The target is a bAvd-like domain-containing protein: MEELPIIQKTYDLIQWYIPLLNKLPRDHKMALGSRIVDGLYDLLESLIIARYSSNKLELLRSLNPKISVLRYQTRLLLDFKLFSSQRYEYAVKLIDIIGSDLGGWIAQQKDSFPKKIH

The starting binder is a nanobody, numbered sequentially along its chain: EVQLVESGGGLVQAGGSLRLFCAASGFTFSSHIMAWLRQAPGKRREWVALIFNRGFTDYAKSVKDRFTISRDNAKNTVSLQMNSLKPEDTAIYFCAKDDYKDLDRAYSWGQGTQVTVSS

This is the structural model for those sequences.
């Protein structure tokens, strides 16, 4: 199966993150945890949809703020003392790897030329 | 019980190469992101390389293009090929796995293997 690296990495991030979010104290799991879970699934779905889109640049650019939201939500887990510093740094590293791959994909699309003229 | 056993460390001259190995047991290896960390004397433990479940990799800027992480999911092993070694690479190298069983825990890592690069 030929998966794009960004899609595989996002899938693996979800496999790492979801079990941790399910272990949060109930109040946090049902609030912040639920928001992070939704954001993770939305990111994966959007990346898969972008693969099949003929005009994917706008969709891909819309994902940068969503990655930023995930980073802030992950920071809240640290600030609420739900993640240790080391766990926070690891989560952000995985998110930033995906963000870097997204930036590369966006750059690739800007170098592509849609055939609008002639 | 999770076990991560590093090996392959030693003394090597600057410019040389070394290959580290990690044998893993006590968990479903193919379902975990694996990493190499290192700790030089008097420094904090730092990330070196990371390999996703199905083999995509990422590296610290200081080692990119010189180090290669790989995994063998059939043998439950991770390796780190280190080329063009510098004295700055001198450290204890730790094999690590992601840990999601305990909200308070960082990585699970092994005892480490010493790498010493002489000029």
């Amino acid at each position: 199966m030929e998966e794009l690296p960004i899609i595989q990495k996002t899938y693996d991030l979800i496999q790492w993150y979801i079990p941790l979010l399910n272990k949060l104290p109930r109040d946090h799991k049902m609030a912040l945890g639920s928001r992070i879970v939704d954001g993770l699934y939305d990111l994966l779905e959007s990346l898969i949809i972008a693969r099949y889109s003929s005009n994917k640049l706008e969709l891909l650019r819309s994902l940068n703020p969503k990655i930023s939201v995930l980073r802030y939500q992950t920071r809240l887990l640290l600030d609420f003392k739900l993640f240790s510093s080391q766990r926070y740094e690891y989560a952000v590293k995985l998110i930033d790897i995906i963000g870097s791959d997204l930036g590369g994909w966006i750059a690739q699309q800007k170098d592509s030329f849609p055939k609008k003229i002639h | 019980e999770v076990q991560l056993v590093e090996s392959g460390g030693g003394l090597v001259q600057a410019g040389g190469s070394l290959r580290l190995f990690c044998a893993a047991s006590g968990f479903t290896f193919s379902s975990h992101i694996m990493a190499w960390l290192r700790q030089a004397p008097g420094k904090r433990r730092e990330w070196v390389a990371l390999i996703f479940n199905r083999g995509f990799t990422d590296y610290a800027k200081s080692v990119k293009d010189r180090f290669t992480i790989s995994r063998d999911n059939a043998k439950n092993t991770v390796s780190l090929q280190m080329n063009s070694l510098k004295p700055e690479d001198t450290a204890i190298y730790f094999c690590a796995k992601d840990d999601y069983k305990d909200l308070d825990r960082a990585y699970s890592w092994g005892q480490g293997t010493q790498v010493t690069v002489s000029s």

All structures and changes in binding described here are predicted, not measured.

The first variant, Ile33→Asn/Asp58→Ile/Asp98→Phe, is predicted to destabilize the complex greatly. In the starting binder, Ile33 of CDR1 touches target Asp12 and Leu94, Asp58 of CDR2 touches Ile97, and Asp98 of CDR3 lies against Trp16 and Tyr90. The variant has no reliable modelled pose, so lost hydrophobic contact at 33 and crowding at 98 are only possibilities.

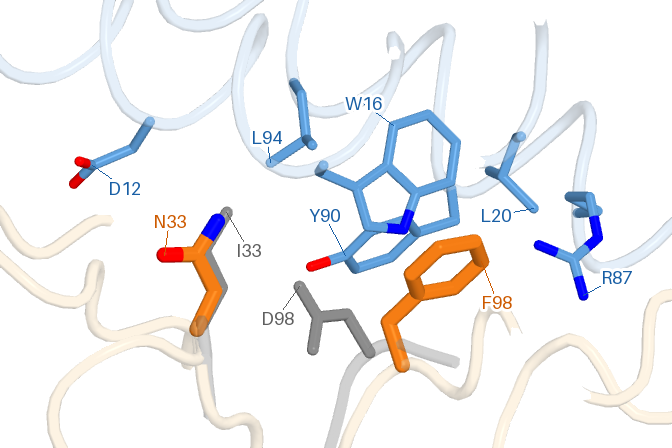
Asp98→Phe/Ile33→Asn on the earlier pose, with old side chains gray, new ones orange and target residues, including Asp12, Trp16, Tyr90 and Leu94, blue. Here and below, any dashes link polar atoms that lie close in one sampled model; some don't hold up in repeat predictions, and the text doesn't count them.

Lys101→Glu/Ala106→Leu/Tyr107→Ile, all in CDR3, gives a large predicted loss. Lys101 only grazes target Lys23, whereas Ala106 rests against target Gln86 and Tyr107 against Tyr90. Reshaping those closer contacts may spoil the fit, but the variant cannot be placed with confidence.

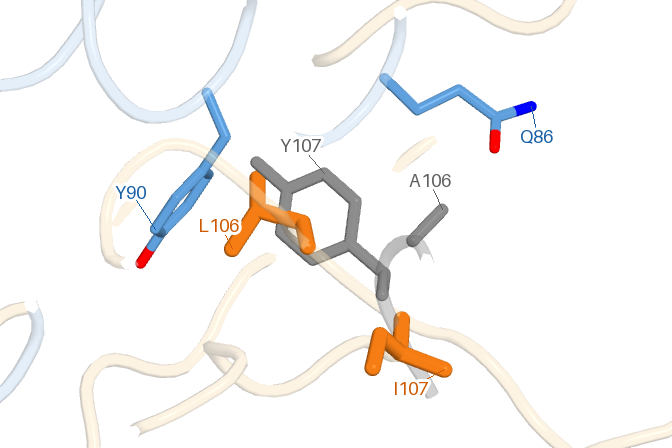
Ala106→Leu/Tyr107→Ile on the earlier pose, beside target Gln86 and Tyr90.

Asp99→Trp is predicted to destabilize the complex severely. This CDR3 aspartate makes a backbone hydrogen bond with target Arg87. No dependable pose emerges with tryptophan, whose bulky ring may not fit where the loop meets the target.

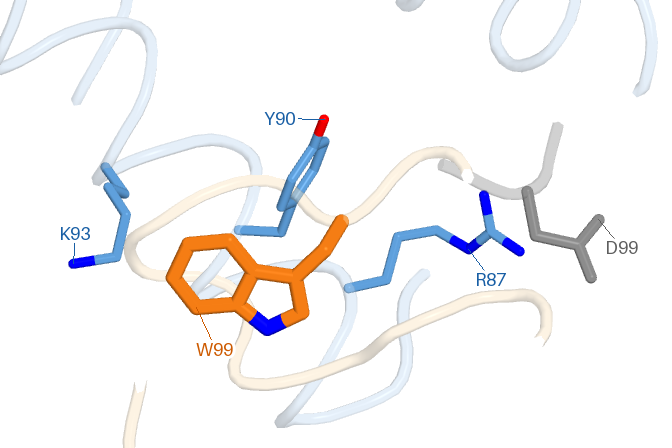
Asp99→Trp on the earlier pose, near target Arg87, Tyr90 and Lys93.

Asn53→Arg brings a large predicted gain and becomes the running best. The CDR2 asparagine has a backbone hydrogen bond with target Asp12 and a hydrogen bond to Gln15. Arginine keeps the former, lies against Gln15 and adds a salt bridge to Asp12. Its long, positively charged side chain suits an acidic residue on a helix surface, which probably explains the gain.

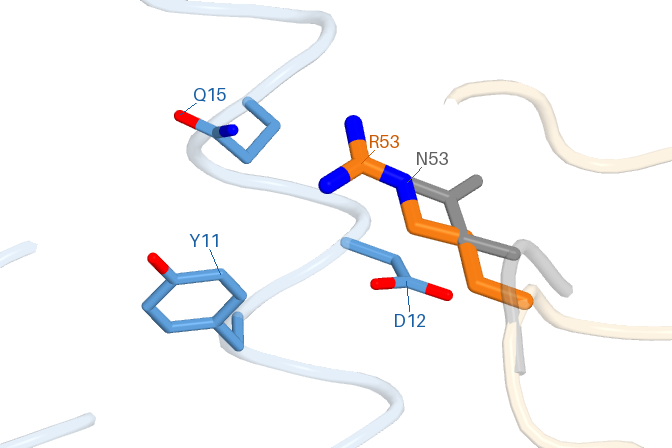
Asn53→Arg with target Tyr11, Asp12 and Gln15.

With Phe52→Glu/Asp104→Thr/Tyr107→Thr, the predicted loss is large. Phe52 of CDR2 sits among target Lys9, Asp12, Leu94 and Ile97. In CDR3, Asp104 has a backbone hydrogen bond with target Ser84, and Tyr107 now touches Gln86. A carboxylate would plausibly be unwelcome between Asp12 and hydrophobic side chains, though the pose is uncertain and the edits cannot be separated.

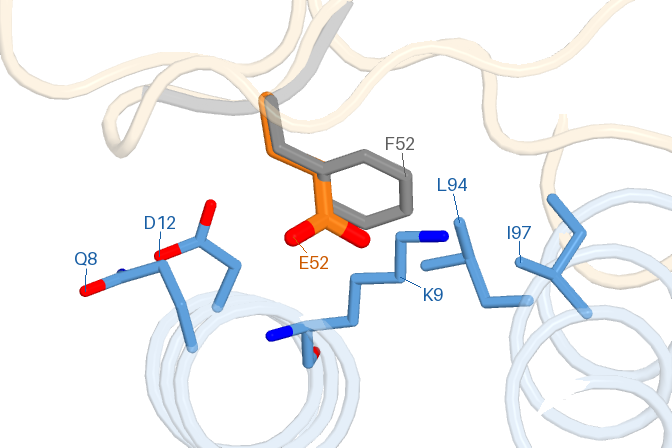
Phe52→Glu on the earlier pose, among target Lys9, Asp12, Leu94 and Ile97.

Phe52→Tyr/Asp99→Asn/Asp102→Gly is predicted to destabilize the complex strongly. Tyr52 still meets target Lys9 and Asp12 but loses Leu94 and Ile97, perhaps because its hydroxyl is hard to bury. Asn99 keeps the backbone hydrogen bond that Asp99 now makes with target Trp16, while Gly102 loses one with Arg87. Binder Asp58 gains a salt bridge to target Lys9 but also nears the like-charged target Asp101.

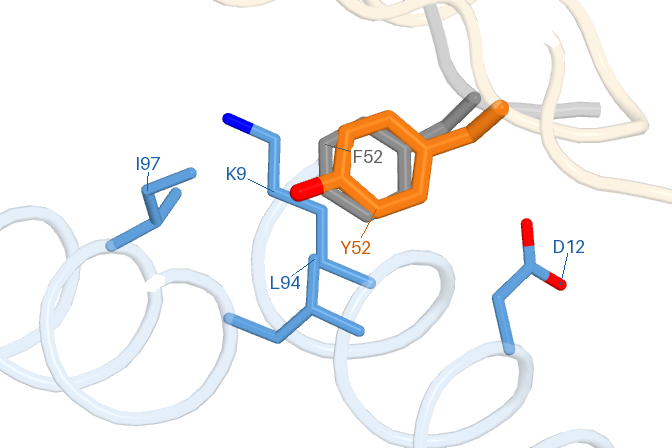
Phe52→Tyr with target Lys9, Asp12, Leu94 and Ile97.

Phe56→Ser/Asp99→Asn/Asp102→Ser is predicted to stabilize the complex strongly, and all three edits join Arg53 in the running best. Phe56 of CDR2 leans on target Pro5 and Gln8. Serine retains both, reaches Lys9 and hydrogen-bonds to Gln8 through backbone and side chain. Positions 99 and 102 keep their backbone bonds with target Trp16 and Arg87, although binder Asp104 loses its bond with Ser84. The new contacts suggest that a small polar residue suits position 56, but that edit is not isolated.

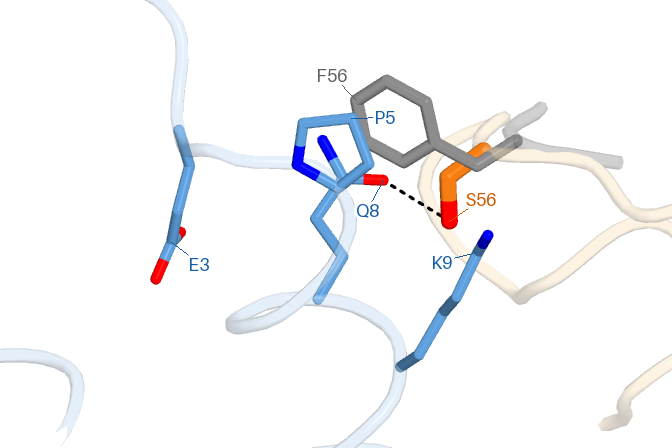
Phe56→Ser with target Glu3, Pro5, Gln8 and Lys9.

Lys101→Asp leaves predicted binding about the same and is not kept. Lysine only brushes target Lys23, and aspartate brushes Leu20 and Lys23. So peripheral a position apparently tolerates even charge reversal.

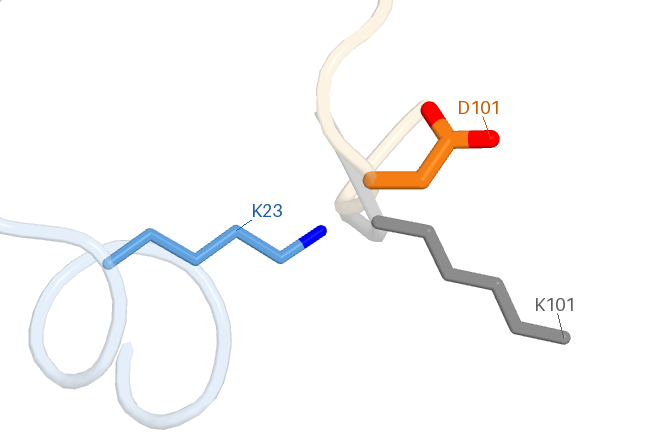
Lys101→Asp near target Lys23.

Phe52→Gln produces a large predicted loss, with no trustworthy pose. As a lone edit, it points to the value of the ring among target Lys9, Asp12, Leu94 and Ile97. A flexible polar amide presumably cannot replace that flat hydrophobic surface.

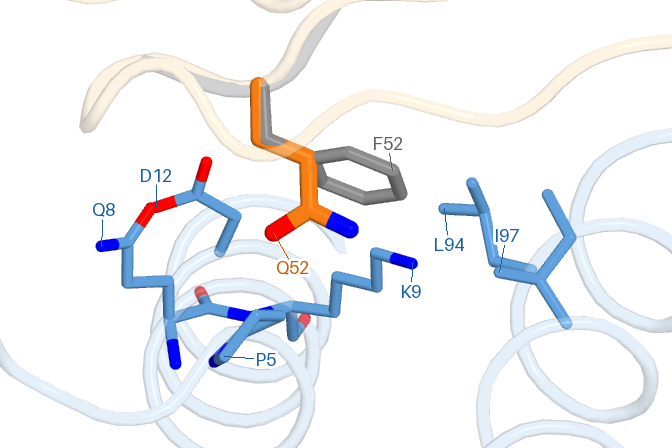
Phe52→Gln on the earlier pose, among target Lys9, Asp12, Leu94 and Ile97.

Ile33→Tyr is predicted to destabilize the complex greatly. Tyrosine keeps target Leu94 and exchanges Asp12 for Trp16 and Tyr90. Some contacts appear elsewhere, but binder Leu50 leaves target Ile97, and binder Arg54 loses its salt bridge to Glu3. The larger side chain may be pushing CDR2 out of position.

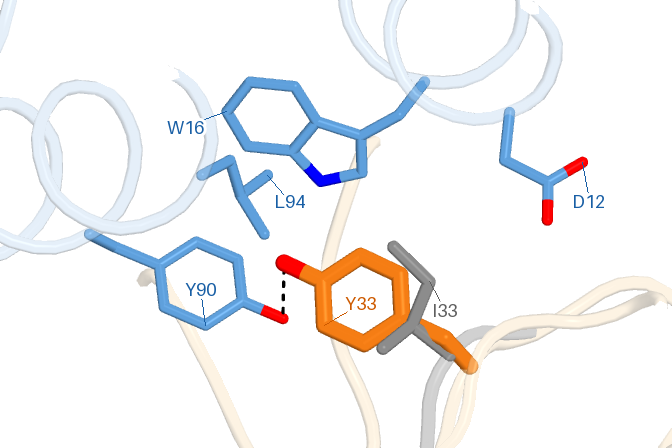
Ile33→Tyr with target Asp12, Trp16, Tyr90 and Leu94.

A large predicted loss follows Leu50→Phe/Phe52→Val/Arg54→Lys in CDR2. In the running best, Leu50 and Phe52 both cover target Ile97, and Arg54 pairs with target Glu3. Moving the ring from 52 to 50 may disrupt that hydrophobic fit, though no reliable pose is available to show it.

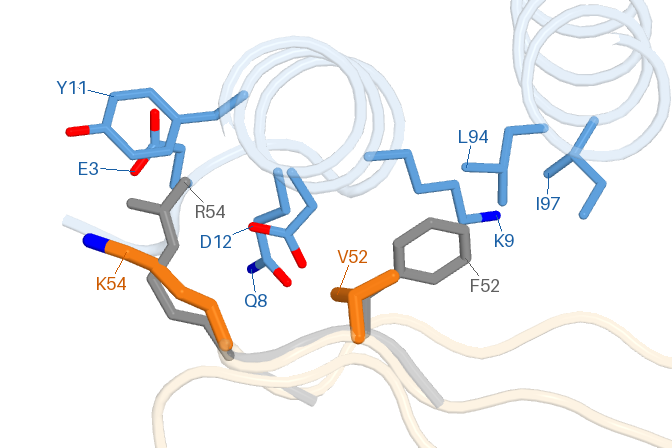
Phe52→Val/Arg54→Lys on the earlier pose, near target Glu3, Gln8, Leu94 and Ile97.

Phe52→Tyr/Arg53→His/Asp104→Gln is predicted to destabilize the complex sharply. Tyr52 again loses target Leu94 and Ile97. His53, shorter than arginine and mostly neutral, hydrogen-bonds to target Asp12 and Gln15 but forms no salt bridge. Gln104 gains a backbone bond with target Ser84, while binder Asn99 and Leu103 lose theirs with Trp16 and Arg87. Any of these losses could contribute.

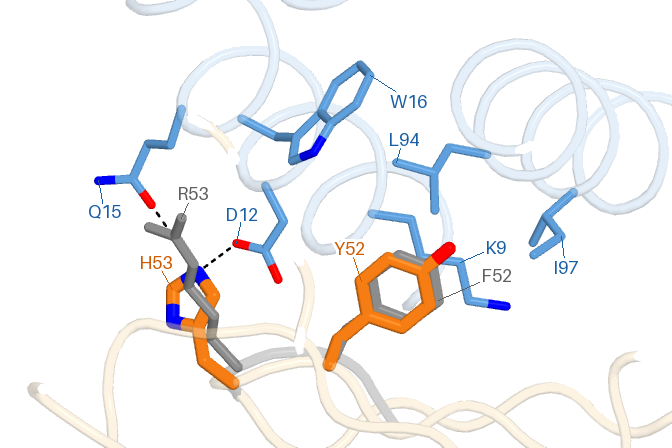
Phe52→Tyr/Arg53→His with target Lys9, Asp12, Gln15, Leu94 and Ile97.

Tyr100→Glu makes little difference to predicted binding, so the running best stands. The CDR3 tyrosine touches target Trp16 and Pro19, and glutamate retains only Trp16. New hydrogen bonds from binder Arg53 to target Gln15 and binder Asp104 to target Ser84 may compensate.

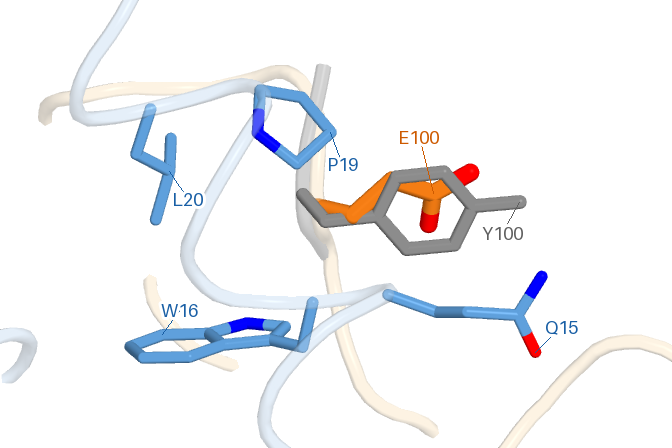
Tyr100→Glu with target Gln15, Trp16, Pro19 and Leu20.

For Tyr107→Gln, the predicted loss is large. Tyrosine rests against target Gln86, whereas glutamine finds no lasting contact. Binder Ser102 and Leu103 also lose their backbone bonds with target Arg87, suggesting that the ring helps hold CDR3 in shape.

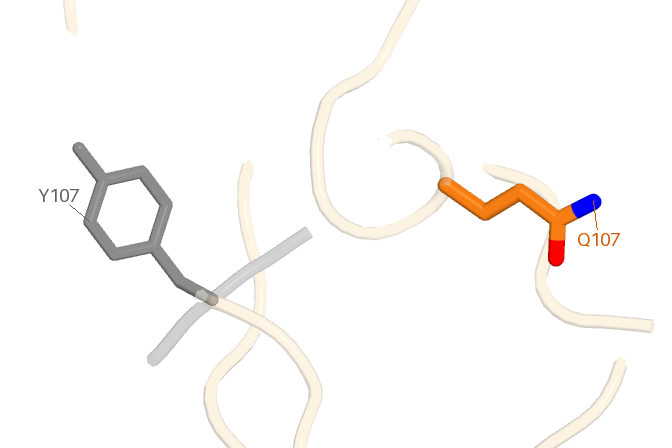
Tyr107→Gln with the old binder laid onto the new pose and no target residue close enough to draw.

Ser102→Asp is predicted to be roughly neutral and is not carried forward. Either residue makes the backbone bond with target Arg87. Since this edit restores the starting residue, the earlier three-edit gain probably owes little to Ser102.

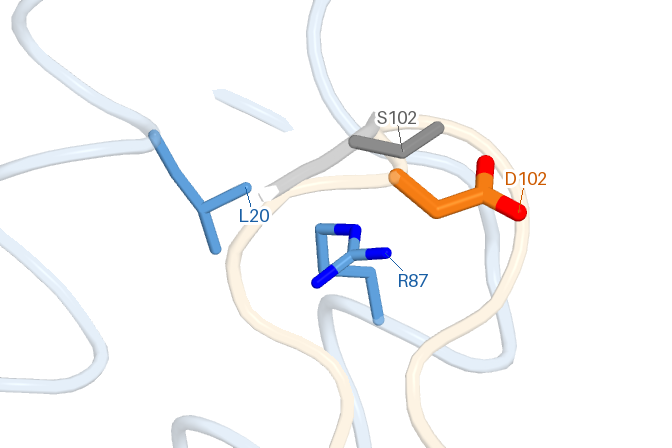
Ser102→Asp with target Leu20 and Arg87.

Arg53→Pro/Ser102→Asp/Arg105→Asp gives a large predicted loss. Proline, lacking both a charge and a backbone NH, still touches target Asp12 but forfeits the salt bridge and hydrogen bond. Asp105 trades a backbone bond with target Arg87 for contact with Gln86. These changes seem to outweigh a new salt bridge from Asp102 to target Lys23.

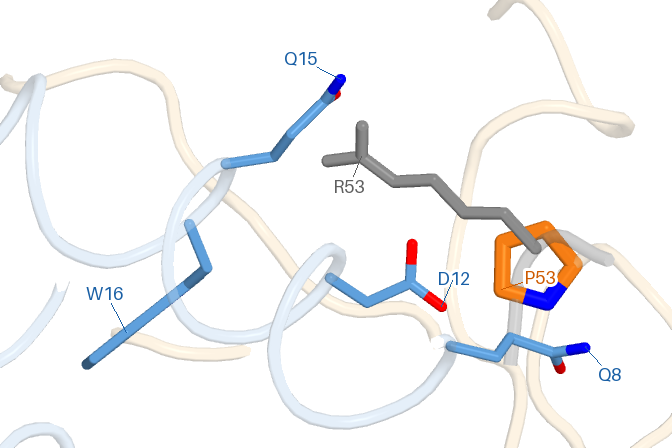
Arg53→Pro with target Gln8, Asp12, Gln15 and Trp16.

Leu50→Asn is predicted to destabilize the complex severely. Leucine sits against target Ile97, while asparagine only skims Lys93, Leu94 and Ile97. Binder Phe52 also loses Ile97, and framework Trp47 loses target Tyr90, so leucine appears to support a wider hydrophobic cluster.

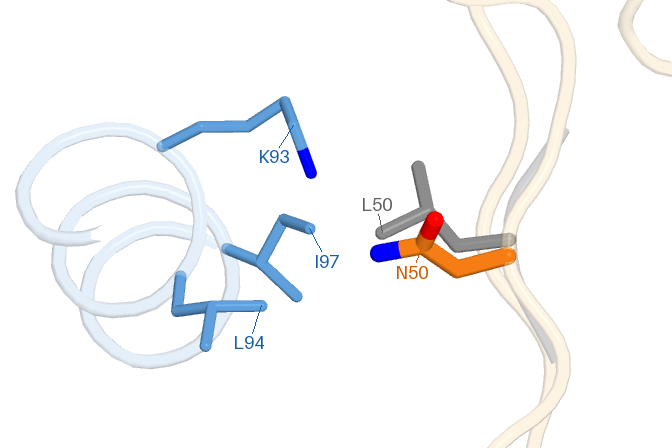
Leu50→Asn with target Lys93, Leu94 and Ile97.

Arg54→His/Gly55→Glu/Tyr107→Met leads to a large predicted loss. His54 stays against target Gln8 without arginine's salt bridge to Glu3, and binder Arg53 loses its bridge to Asp12. Gly55 grazes target Gln8, but Glu55 has no stable partner, and Met107 meets Tyr90 instead of Gln86. Making CDR2 less positive beside acidic target residues is a plausible cause, as is removing the ring at 107.

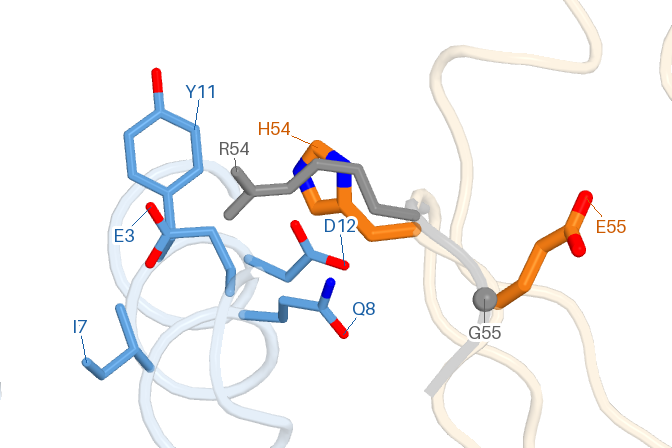
Arg54→His/Gly55→Glu near target Glu3, Gln8 and Asp12.

Phe52→Ile/Arg53→Lys/Tyr107→His is predicted to destabilize the complex greatly. The original residues supply the ring against target Leu94 and Ile97, the salt bridge to Asp12 and the contact with Gln86. Each replacement is broadly similar in chemistry, so shape may matter too, but without a credible pose the cause remains open.

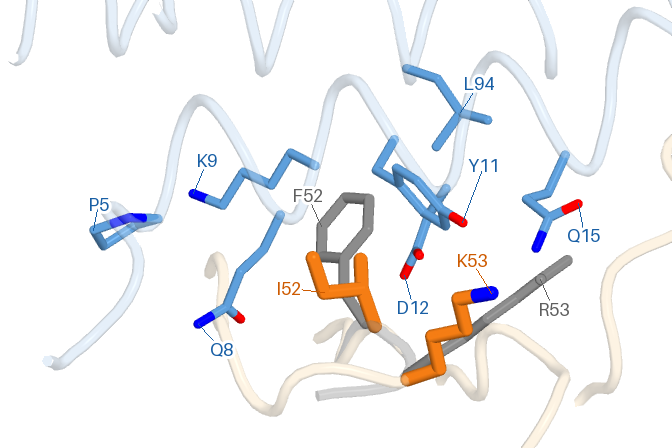
Phe52→Ile/Arg53→Lys on the earlier pose, near target Lys9, Asp12, Gln15 and Leu94.

The best design overall carries Asn53→Arg/Phe56→Ser/Asp99→Asn/Asp102→Ser, with a confidently modelled interface and a large predicted gain over the start: EVQLVESGGGLVQAGGSLRLFCAASGFTFSSHIMAWLRQAPGKRREWVALIFRRGSTDYAKSVKDRFTISRDNAKNTVSLQMNSLKPEDTAIYFCAKDNYKSLDRAYSWGQGTQVTVSS

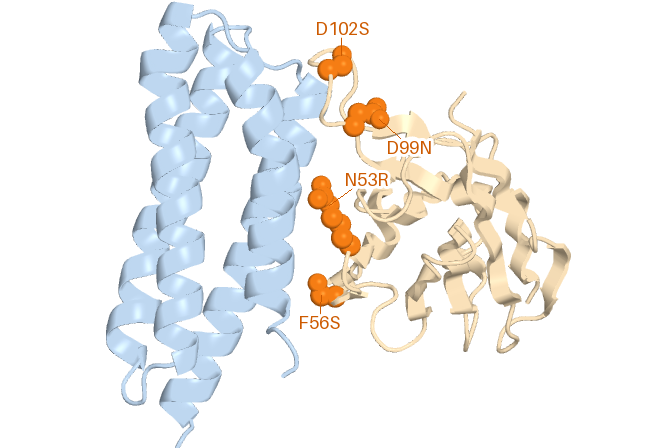
The final complex, with the target pale blue, the binder pale orange and side chains that differ from the start as orange spheres.

Against this target, the predictions favor a hydrophobic core bordered by well-matched polar residues. Binder Phe52, Leu50 and Ile33 cover the patch at target Leu94 and Ile97. Beside it, arginines at 53 and 54 pair with target Asp12 and Glu3, with the clearest evidence for Arg53. A small hydrogen-bonding serine at 56 appears to suit target Gln8, although its contribution is not separated from that of Asn99. CDR3 holds target Trp16, Gln86 and Arg87 largely through backbone hydrogen bonds, and does best with tyrosine at 107.

The predictions argue against polar replacements at binder positions 50 and 52, bulky rings at 33 and 99, giving up the CDR2 salt bridges, and removing Tyr107. Positions 100, 101 and 102 look more forgiving, since each accepts an acidic residue with little change in predicted binding.